# A helical minibinder against a general stress protein from Nitriliruptoria

Target, a general stress protein from Nitriliruptoria (possibly one domain of it): MSDDARTLDEVLEGERIAMLVTPDQRARPMAILDHEGVRLWFLTNRGAEWVDELATPTPMTVAISDPQDATFVSLTGTARTSSDRALIGRLWSPSLEAWFDGPDDPDVVALEVEVIEGEYWDGPGTGVGRTLRGLAGALTGEGRRTMGEQGDVTT

Starting binder, 67 residues: SPPLYSYEQLDAMLRGLMANLDKMPVDALRAHLIAYGTLAQDLSPGERAEFERKLRAAWAKVEAKAQ

Folding the sequences together gives this model.
């Protein structure tokens, strides 16, 4: 079992750029503005066509590459938007003023990705893939961990 | 608009990704390559052409692994 594996929060420490890949195999770079537990948050323009399609929770792949430390993360889950102004205000960064008038700009929406599965590879050339700890196992109870077999793989 | 990553950074990311060709599942490799293609769109025309050539070669290796 991957008890030594890192959680999503541990892998994502600090702000990074993520590539959000939709089922149509299009990708968009987005700044990771916050993360907690199994969730990532971004801010985006509600008027973008692809964002409009997120009114219903939508499958999403999140790919993260760091050019400086050879870390690769692949996450799958679902994405949805939120117009919650308190959330948007908490996510707000002054750097966003290049694209928006401020956190009260009606074009700004939060984008929330809830991660269901994920793997990461850190370390040059020796990157054994590790399943992120605390995803499906935390949601379905402790059955997989209590089995304890090396061959057990969590989701 | 200016690119989020320089040619050198994208090249390093691609080399690092392909160093993990044997260890990463094909779907994860594809998602990262798709992402790099999008990021390369903001490079200068010469750098973009050079990177896209490298990206096509990497894609071919990933697809060969899938078979």
């Amino acid at each position: 079992m991957s008890d030594d594996a890192r959680t999503l929060d541990e892998v994502l420490e600090g702000e990074r750029i993520a590539m959000l890949v939709t089922p149509d195999q299009r990708a968009r770079p987005m700044a990771i503005l916050d993360h907690e537990g199994v969730r990532l948050w971004f801010l985006t323009n509600r008027g973008a066509e692809w964002v409009d399609e997120l009114a219903t929770p939508t499958p999403m792949t999140v790919a993260i590459s760091d050019p400086q430390d050879a870390t690769f993360v692949s996450l799958t889950g679902t994405a949805r938007t939120s117009s919650d102004r308190a959330l948007i205000g908490r996510l707000w960064s002054p750097s966003l003023e290049a694209w928006f008038d401020g956190p009260d700009d009606p074009d700004v929406v939060a984008l929330e990705v809830e991660v269901i599965e994920g793997e990461y590879w850190d370390g040059p050339g020796t990157g054994v893939g590790r399943t992120l700890r605390g995803l499906a196992g935390a949601l379905t109870g402790e059955g997989r961990r209590t089995m304890g077999e090396q061959g057990d793989v969590t989701t | 608009s200016p690119p989020l990553y320089s040619y050198e950074q994208l090249d390093a990311m691609l080399r690092g990704l392909m160093a993990n060709l044997d260890k990463m599942p094909v779907d994860a490799l594809r998602a990262h390559l798709i992402a790099y293609g999008t990021l390369a769109q903001d490079l200068s025309p010469g750098e973009r052409a050079e990177f896209e050539r490298k990206l096509r070669a990497a894609w071919a290796k990933v697809e060969a692994k899938a078979q």

The site was a face of the target's β-strands, including Met19, Ala63, Ser65, Phe72 and Trp121, bordered by loops carrying Pro67 and Gly127. The binder met it with an N-terminal loop, two helices and the loop joining them. All structures and binding outcomes here were computed, not measured. Each variant was made from the baseline, meaning the best design up to that point, and compared with it.

## The second helix and the target's strands

All told, the T38V variant was predicted to bind much more weakly than the baseline. The binder's Thr38, in the second helix, rested against the target's Met19 and Ala27, and valine did the same. The two side chains are similar in shape, but valine has no hydroxyl. That suggested a role for the polar group, although the contacts alone did not explain the loss.

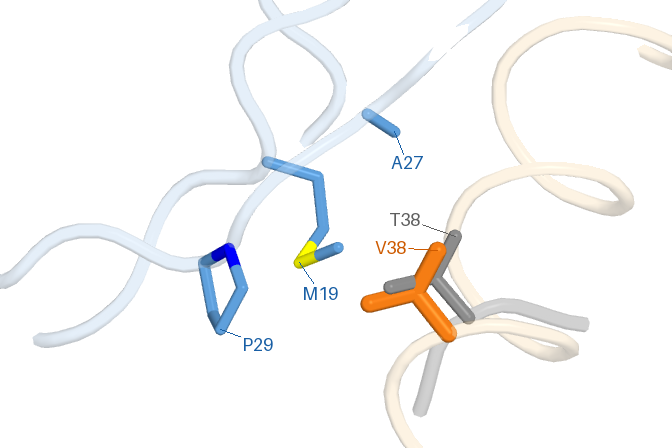
T38V beside target Met19, Ala27 and Pro29, with the old side chain in gray, the new one in orange and target residues in blue, as in all close-ups. The close-ups each come from a single predicted structure, whose polar contacts are dashed; some don't hold up in repeat predictions, and the text doesn't count them.

The variant with L17I and A31G was a far worse predicted binder than the baseline. In the first helix, isoleucine kept leucine's contact with the target's Phe72. In the second, Ala31 had grazed the target's Val21, Thr61 and Ala63, and glycine no longer reached Thr61. The binder's Tyr5 also left the target's Pro67. Both mutations introduced residues less suited to a helix, a possible cost that could not be assigned to either.

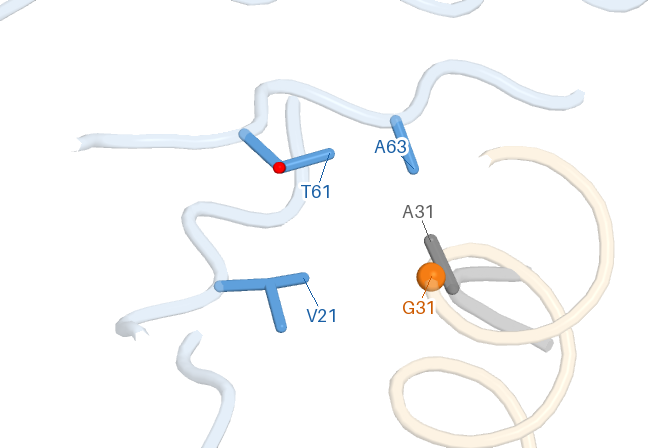
A31G near target Val21, Thr61 and Ala63.

For P25G with L39V, the computed change in binding was essentially nil, and the baseline stayed. The binder's Pro25, in the connecting loop, had leaned on the target's Trp121, whereas glycine made no lasting contact. Val39 still met the target's Met19 and Pro29, though the binder's Thr38 lost Met19. The proline contact thus appeared dispensable in this pairing.

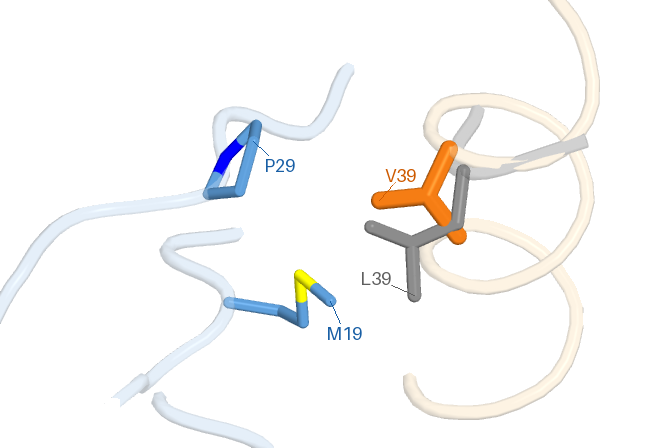
L39V beside target Met19 and Pro29.

With Y5I and A35L, predicted association was strongly disfavored relative to the baseline. Tyr5, in the binder's N-terminal loop, had lain against the target's Pro67, and Ala35, in the second helix, against the target's Met19. The variant could not be placed reliably on the target. Losing a ring that stacks well on proline could have mattered, as could forcing leucine into an alanine's space.

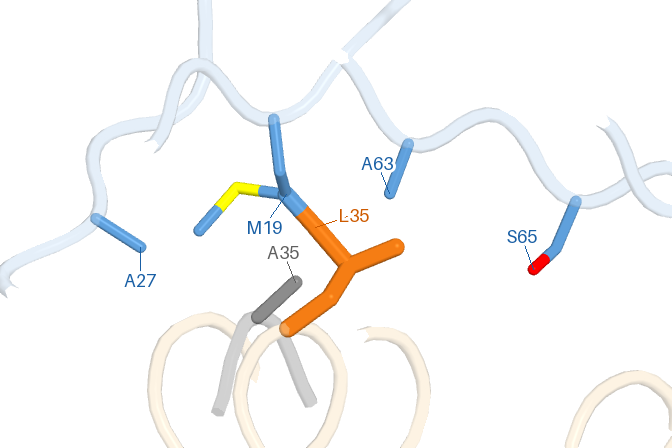
A35L with target Met19, Ala27, Ala63 and Ser65.

The variant combining A12S and I34L was expected to be better able to bind, and it became the baseline. In the first helix, serine only brushed the target's Pro67, as alanine had. In the second, leucine took over isoleucine's packing against the target's Gln25. Leucine generally suits a helix better than β-branched isoleucine, but the unchanged partners did not explain the gain or show which mutation supplied it.

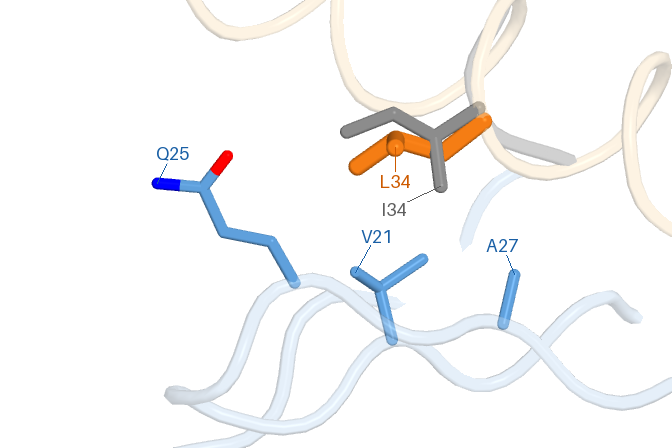
I34L beside target Val21, Gln25 and Ala27.

The modelled effect of L39V alone was detrimental. The shorter side chain still reached the target's Met19 and Pro29, but the binder's Thr38 again lost Met19, while its Tyr5 gained that contact. Valine may have filled this hydrophobic patch less well. Since it had been tolerated alongside P25G on the earlier baseline, the preference for leucine seemed to depend on context.

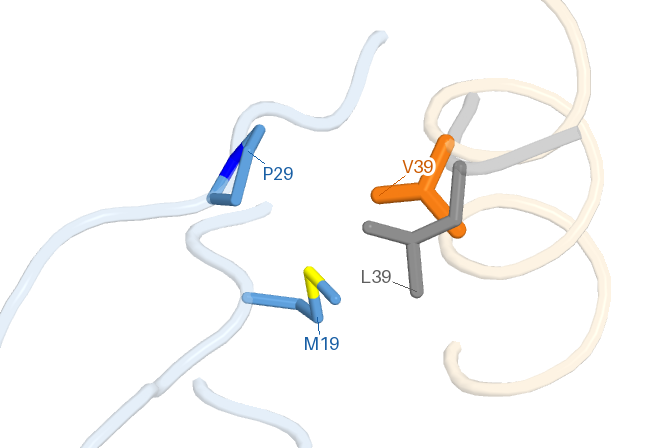
L39V, as a single mutation, with target Met19 and Pro29.

Overall, the variant with Y5N and A35L was predicted to bind far more weakly. No dependable bound arrangement emerged to show what became of the contacts from binder Tyr5 to target Pro67 and from binder Ala35 to target Met19. Leucine at 35 had now accompanied both a hydrophobic and a polar replacement at 5. Crowding was plausible, but both variants had also removed the tyrosine.

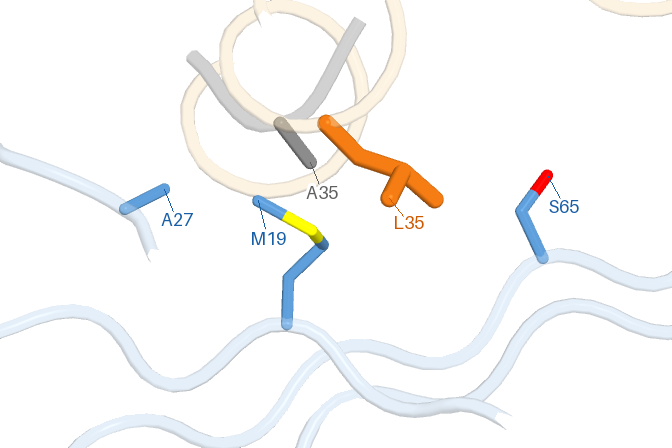
A35L with target Met19, Ala27 and Ser65.

## The first helix and the surface around Trp121

Against this target, the variant with Y5I and N20S was a much poorer predicted binder than the baseline. Asn20, in the binder's first helix, had only skimmed the target's Phe72, Trp121, Gly125 and Gly127, and serine offered still less reach. The variant's position on the target was uncertain. This loss came with Ala35 intact, adding to the suspicion that the binder's Tyr5 mattered without isolating it.

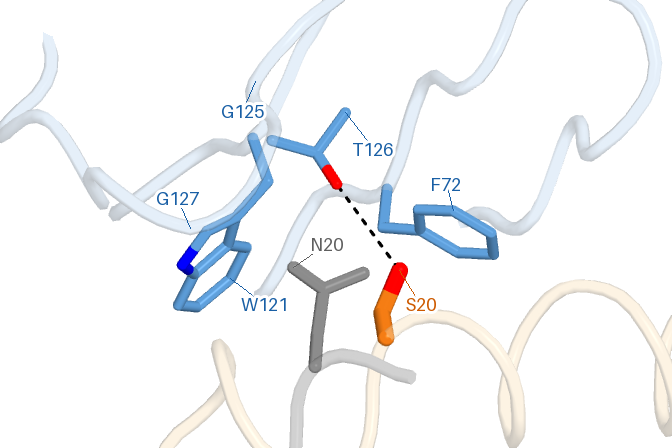
N20S with target Phe72, Trp121, Gly125, Thr126 and Gly127.

For M24I with L34E, the calculation gave a large decrease in binding. The binder's Met24, in the connecting loop, had packed against the target's Trp121, and its Leu34 against the target's Gln25. No trustworthy complex was obtained. Isoleucine is less adaptable than methionine beside a broad ring, and glutamate put a charge where a hydrocarbon had been, so either could have been responsible.

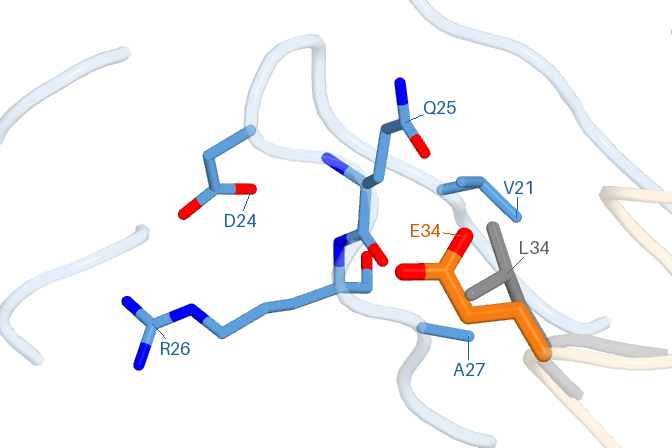
L34E near target Val21, Asp24, Gln25, Arg26 and Ala27, with the variant overlaid on the earlier design's pose.

For the binder carrying M13K and G16W, modelled association was heavily disfavored. Both positions lay in the first helix, where Met13 had covered the target's Ser65 and Pro67, and Gly16 had come just within reach of the target's Phe72. This variant also lacked a reliable placement. Lysine may have buried a charge, and tryptophan may have needed more room than the glycine had left.

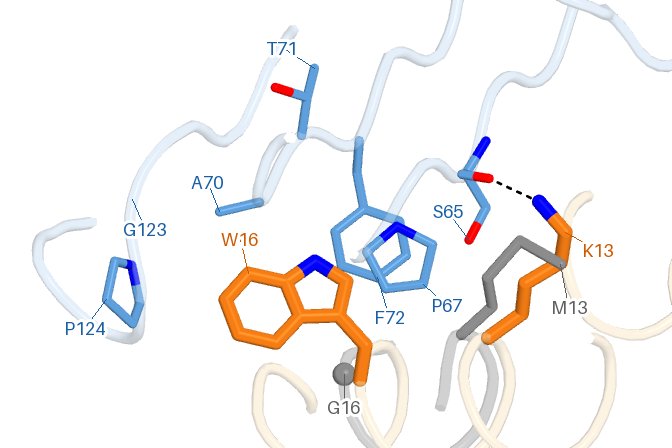
M13K and G16W with target Ser65, Pro67, Ala70, Phe72 and Pro124.

The A28I variant was expected to be far less able to bind. Ala28, early in the binder's second helix, sat against the target's Trp121. Isoleucine kept that contact and also reached the target's Ser74, so touching more of the target brought no benefit. The likely inference was that a bulky, β-branched residue fitted this close approach poorly.

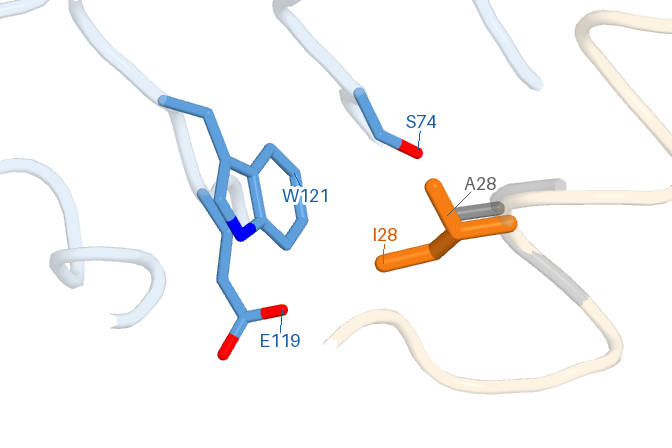
A28I beside target Ser74, Glu119 and Trp121.

## The end of the first helix and the Gly127 loop

The predicted effect of K23E on binding was neutral, and it was not carried forward. In this baseline, the binder's Lys23 lay against the target's Thr126, while glutamate lay against Gly127 instead. Neither formed a salt bridge with the target, which may explain why reversing the charge mattered so little.

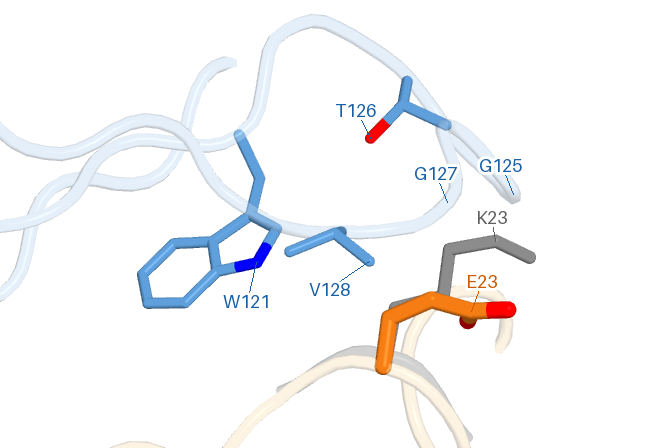
K23E beside target Trp121 and the loop from Gly125 to Val128.

Taken together, Q9E and K23D were predicted to strengthen binding, and this variant became the baseline. Glu9, in the binder's first helix, kept glutamine's contact with the target's Pro67. Asp23 traded the target's Thr126 for Gly127, just as glutamate had without benefit. A negative charge at 23 was therefore not a sufficient explanation. Aspartate's shorter reach or the mutation at 9 could have helped, but the contacts did not settle it.

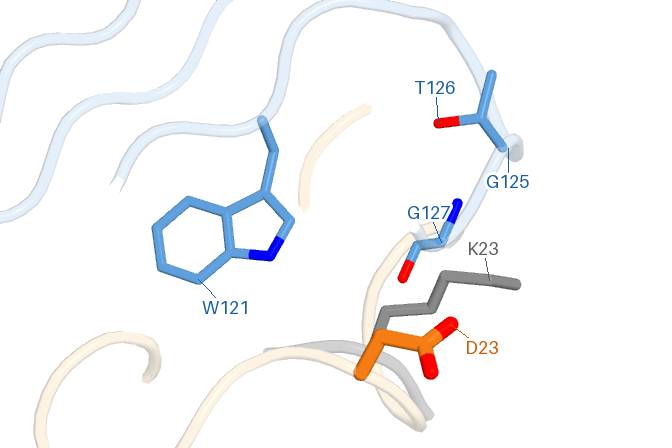
K23D beside target Trp121, Gly125, Thr126 and Gly127.

The variant with D23K and H32F was a worse predicted binder than the baseline. The restored lysine exchanged contact with the target's Gly127 for a backbone hydrogen bond with its Trp121. His32, in the binder's second helix, had packed against the target's Ala63, Ile64 and Phe72 while hydrogen bonding to Ser65 and the Val73 backbone. Phenylalanine touched all of these but could form neither bond.

Elsewhere, binder Met13 gained target Asp66, while binder Leu4 lost target Pro29 and binder Tyr36 no longer packed against target Ser65. The missing histidine bonds were a reasonable explanation, though undoing K23D may have contributed.

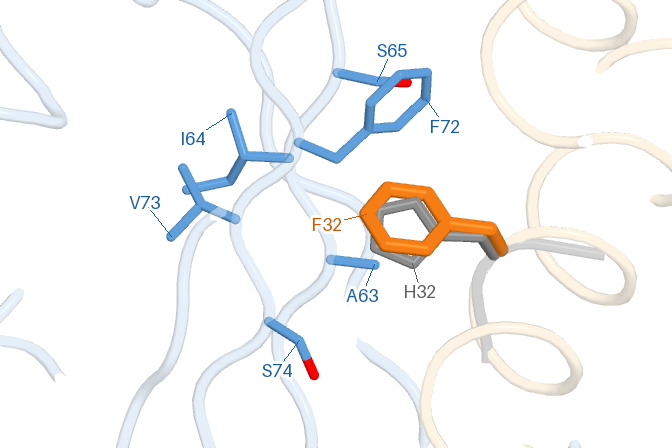
H32F among target Ala63, Ile64, Ser65, Phe72, Val73 and Ser74.

For D23S with M24F, computed binding fell sharply. Ser23 hydrogen bonded to the backbone of the target's Gly127, where aspartate had simply packed. Phe24 kept methionine's contact with the target's Trp121 and added Phe72, and the binder's Pro25 gained the target's Glu119. These added contacts did not account for the loss. A rigid ring may have strained the connecting loop, but its effect was not separated from the serine's.

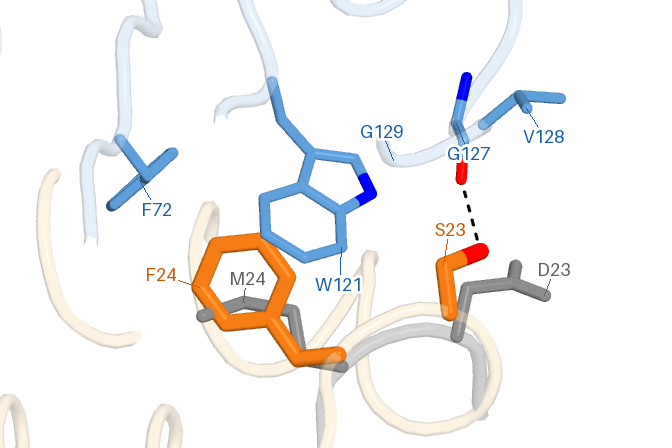
D23S and M24F with target Phe72, Trp121, Gly127, Val128 and Gly129.

## The stretch from Pro67 to Phe72

With Y5K and L17I, association was predicted to be much less favorable than for the baseline. Lysine found no stable partner in place of tyrosine's contact with the target's Pro67, while Ile17 still met the target's Phe72. The earlier variant containing L17I had also lost the Pro67 contact from position 5. This was consistent with a useful tyrosine ring, a poorly fitting isoleucine, or both.

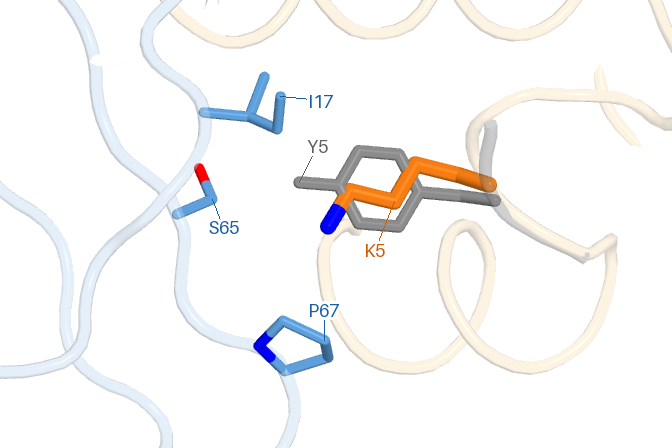
Y5K near target Ile17, Ser65 and Pro67.

The variant with M13W and H32M was expected to leave the binder much less able to bind. It yielded no credible bound structure. The binder's Met13 and His32 had both met the target's Ser65, from different helices. Tryptophan may have been too large for the methionine's place by the target's Pro67, and methionine could not reproduce histidine's hydrogen bonds to the target's Ser65 and Val73.

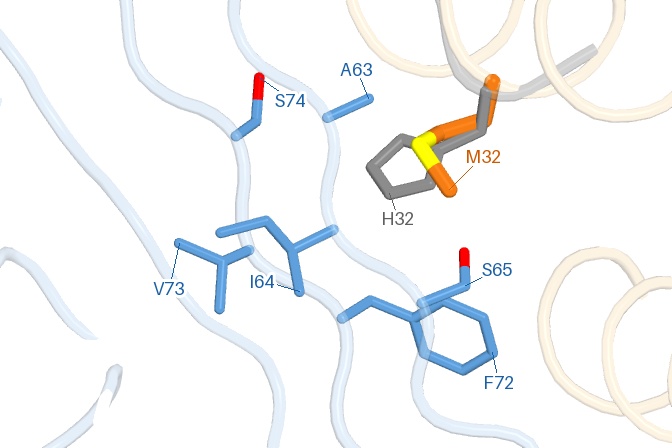
H32M among target Ala63, Ile64, Ser65, Phe72, Val73 and Ser74, with the variant overlaid on the earlier design's pose.

The modelled effect of N20F on binding was favorable, and it was kept. Asparagine had made only glancing contact from the first helix, whereas phenylalanine packed against the target's Phe72, Trp121 and Gly127. The ring probably filled an underused space between aromatic side chains. The binder's Asp23 also gained a hydrogen bond to the target's Trp121 and contact with its Val128, although it now sat near the like charge of the target's Glu119.

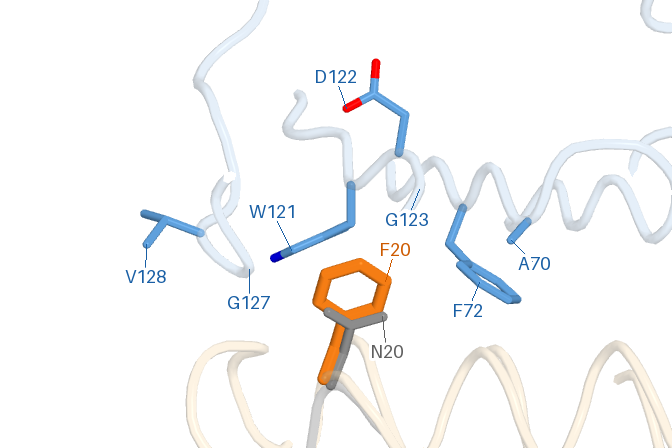
N20F among target Ala70, Phe72, Trp121, Gly123, Gly127 and Val128.

## The interface as a whole

The best design carried Q9E, A12S, N20F, K23D and I34L. It was predicted to bind far better than the starting binder, and its interface was modelled with confidence.

Final binder: SPPLYSYEELDSMLRGLMAFLDDMPVDALRAHLLAYGTLAQDLSPGERAEFERKLRAAWAKVEAKAQ

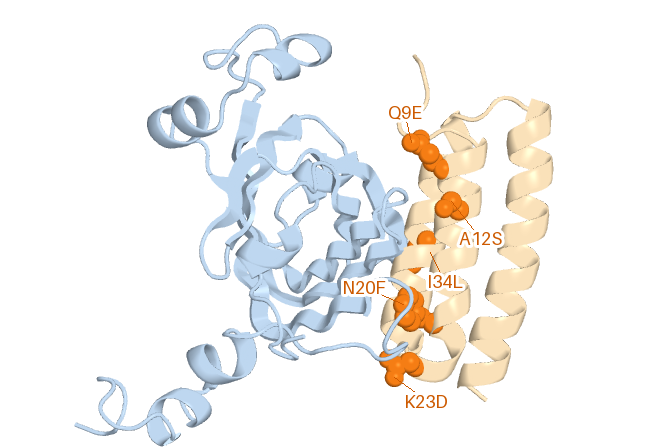
The final complex, with the target in pale blue, the binder in pale orange and side chains that differ from the start as orange spheres.

The predictions favored hydrophobic cover for the target's Phe72 and Trp121, supplied by the binder's Leu17, Phe20, Met24 and Pro25. An aromatic ring at 20 was the only gain traced to a single mutation, while the proline appeared replaceable.

Around the target's Ser65, they favored polar partners within the packing, namely the binder's His32 and Tyr36, although Tyr36 was never varied. Over the target's Met19 and Pro29, they favored the binder's Thr38 and Leu39. In the final model, Thr38 hydrogen bonded to the backbone of the target's Ala27, which may explain why valine was a poor substitute.

At the target's Pro67, they favored keeping the binder's ring at Tyr5 and flexible, uncharged Met13, on the evidence of paired mutations only. The binder's Glu9, Ser12, Asp23 and Leu34 also arrived in pairs, so their individual value remained open. Asp23 ended with hydrogen bonds to the target's Trp121 and Gly129 backbone.

The predictions argued against added bulk at binder position 28 and, less directly, at 16 and 35. They also disfavored variants that removed the hydrogen-bonding groups at 32 or 38, put a charge at 13 or 34, or replaced Leu17 or Met24. Extra contacts alone did not ensure a predicted gain, and larger side chains seemed to pay only where there was room for them.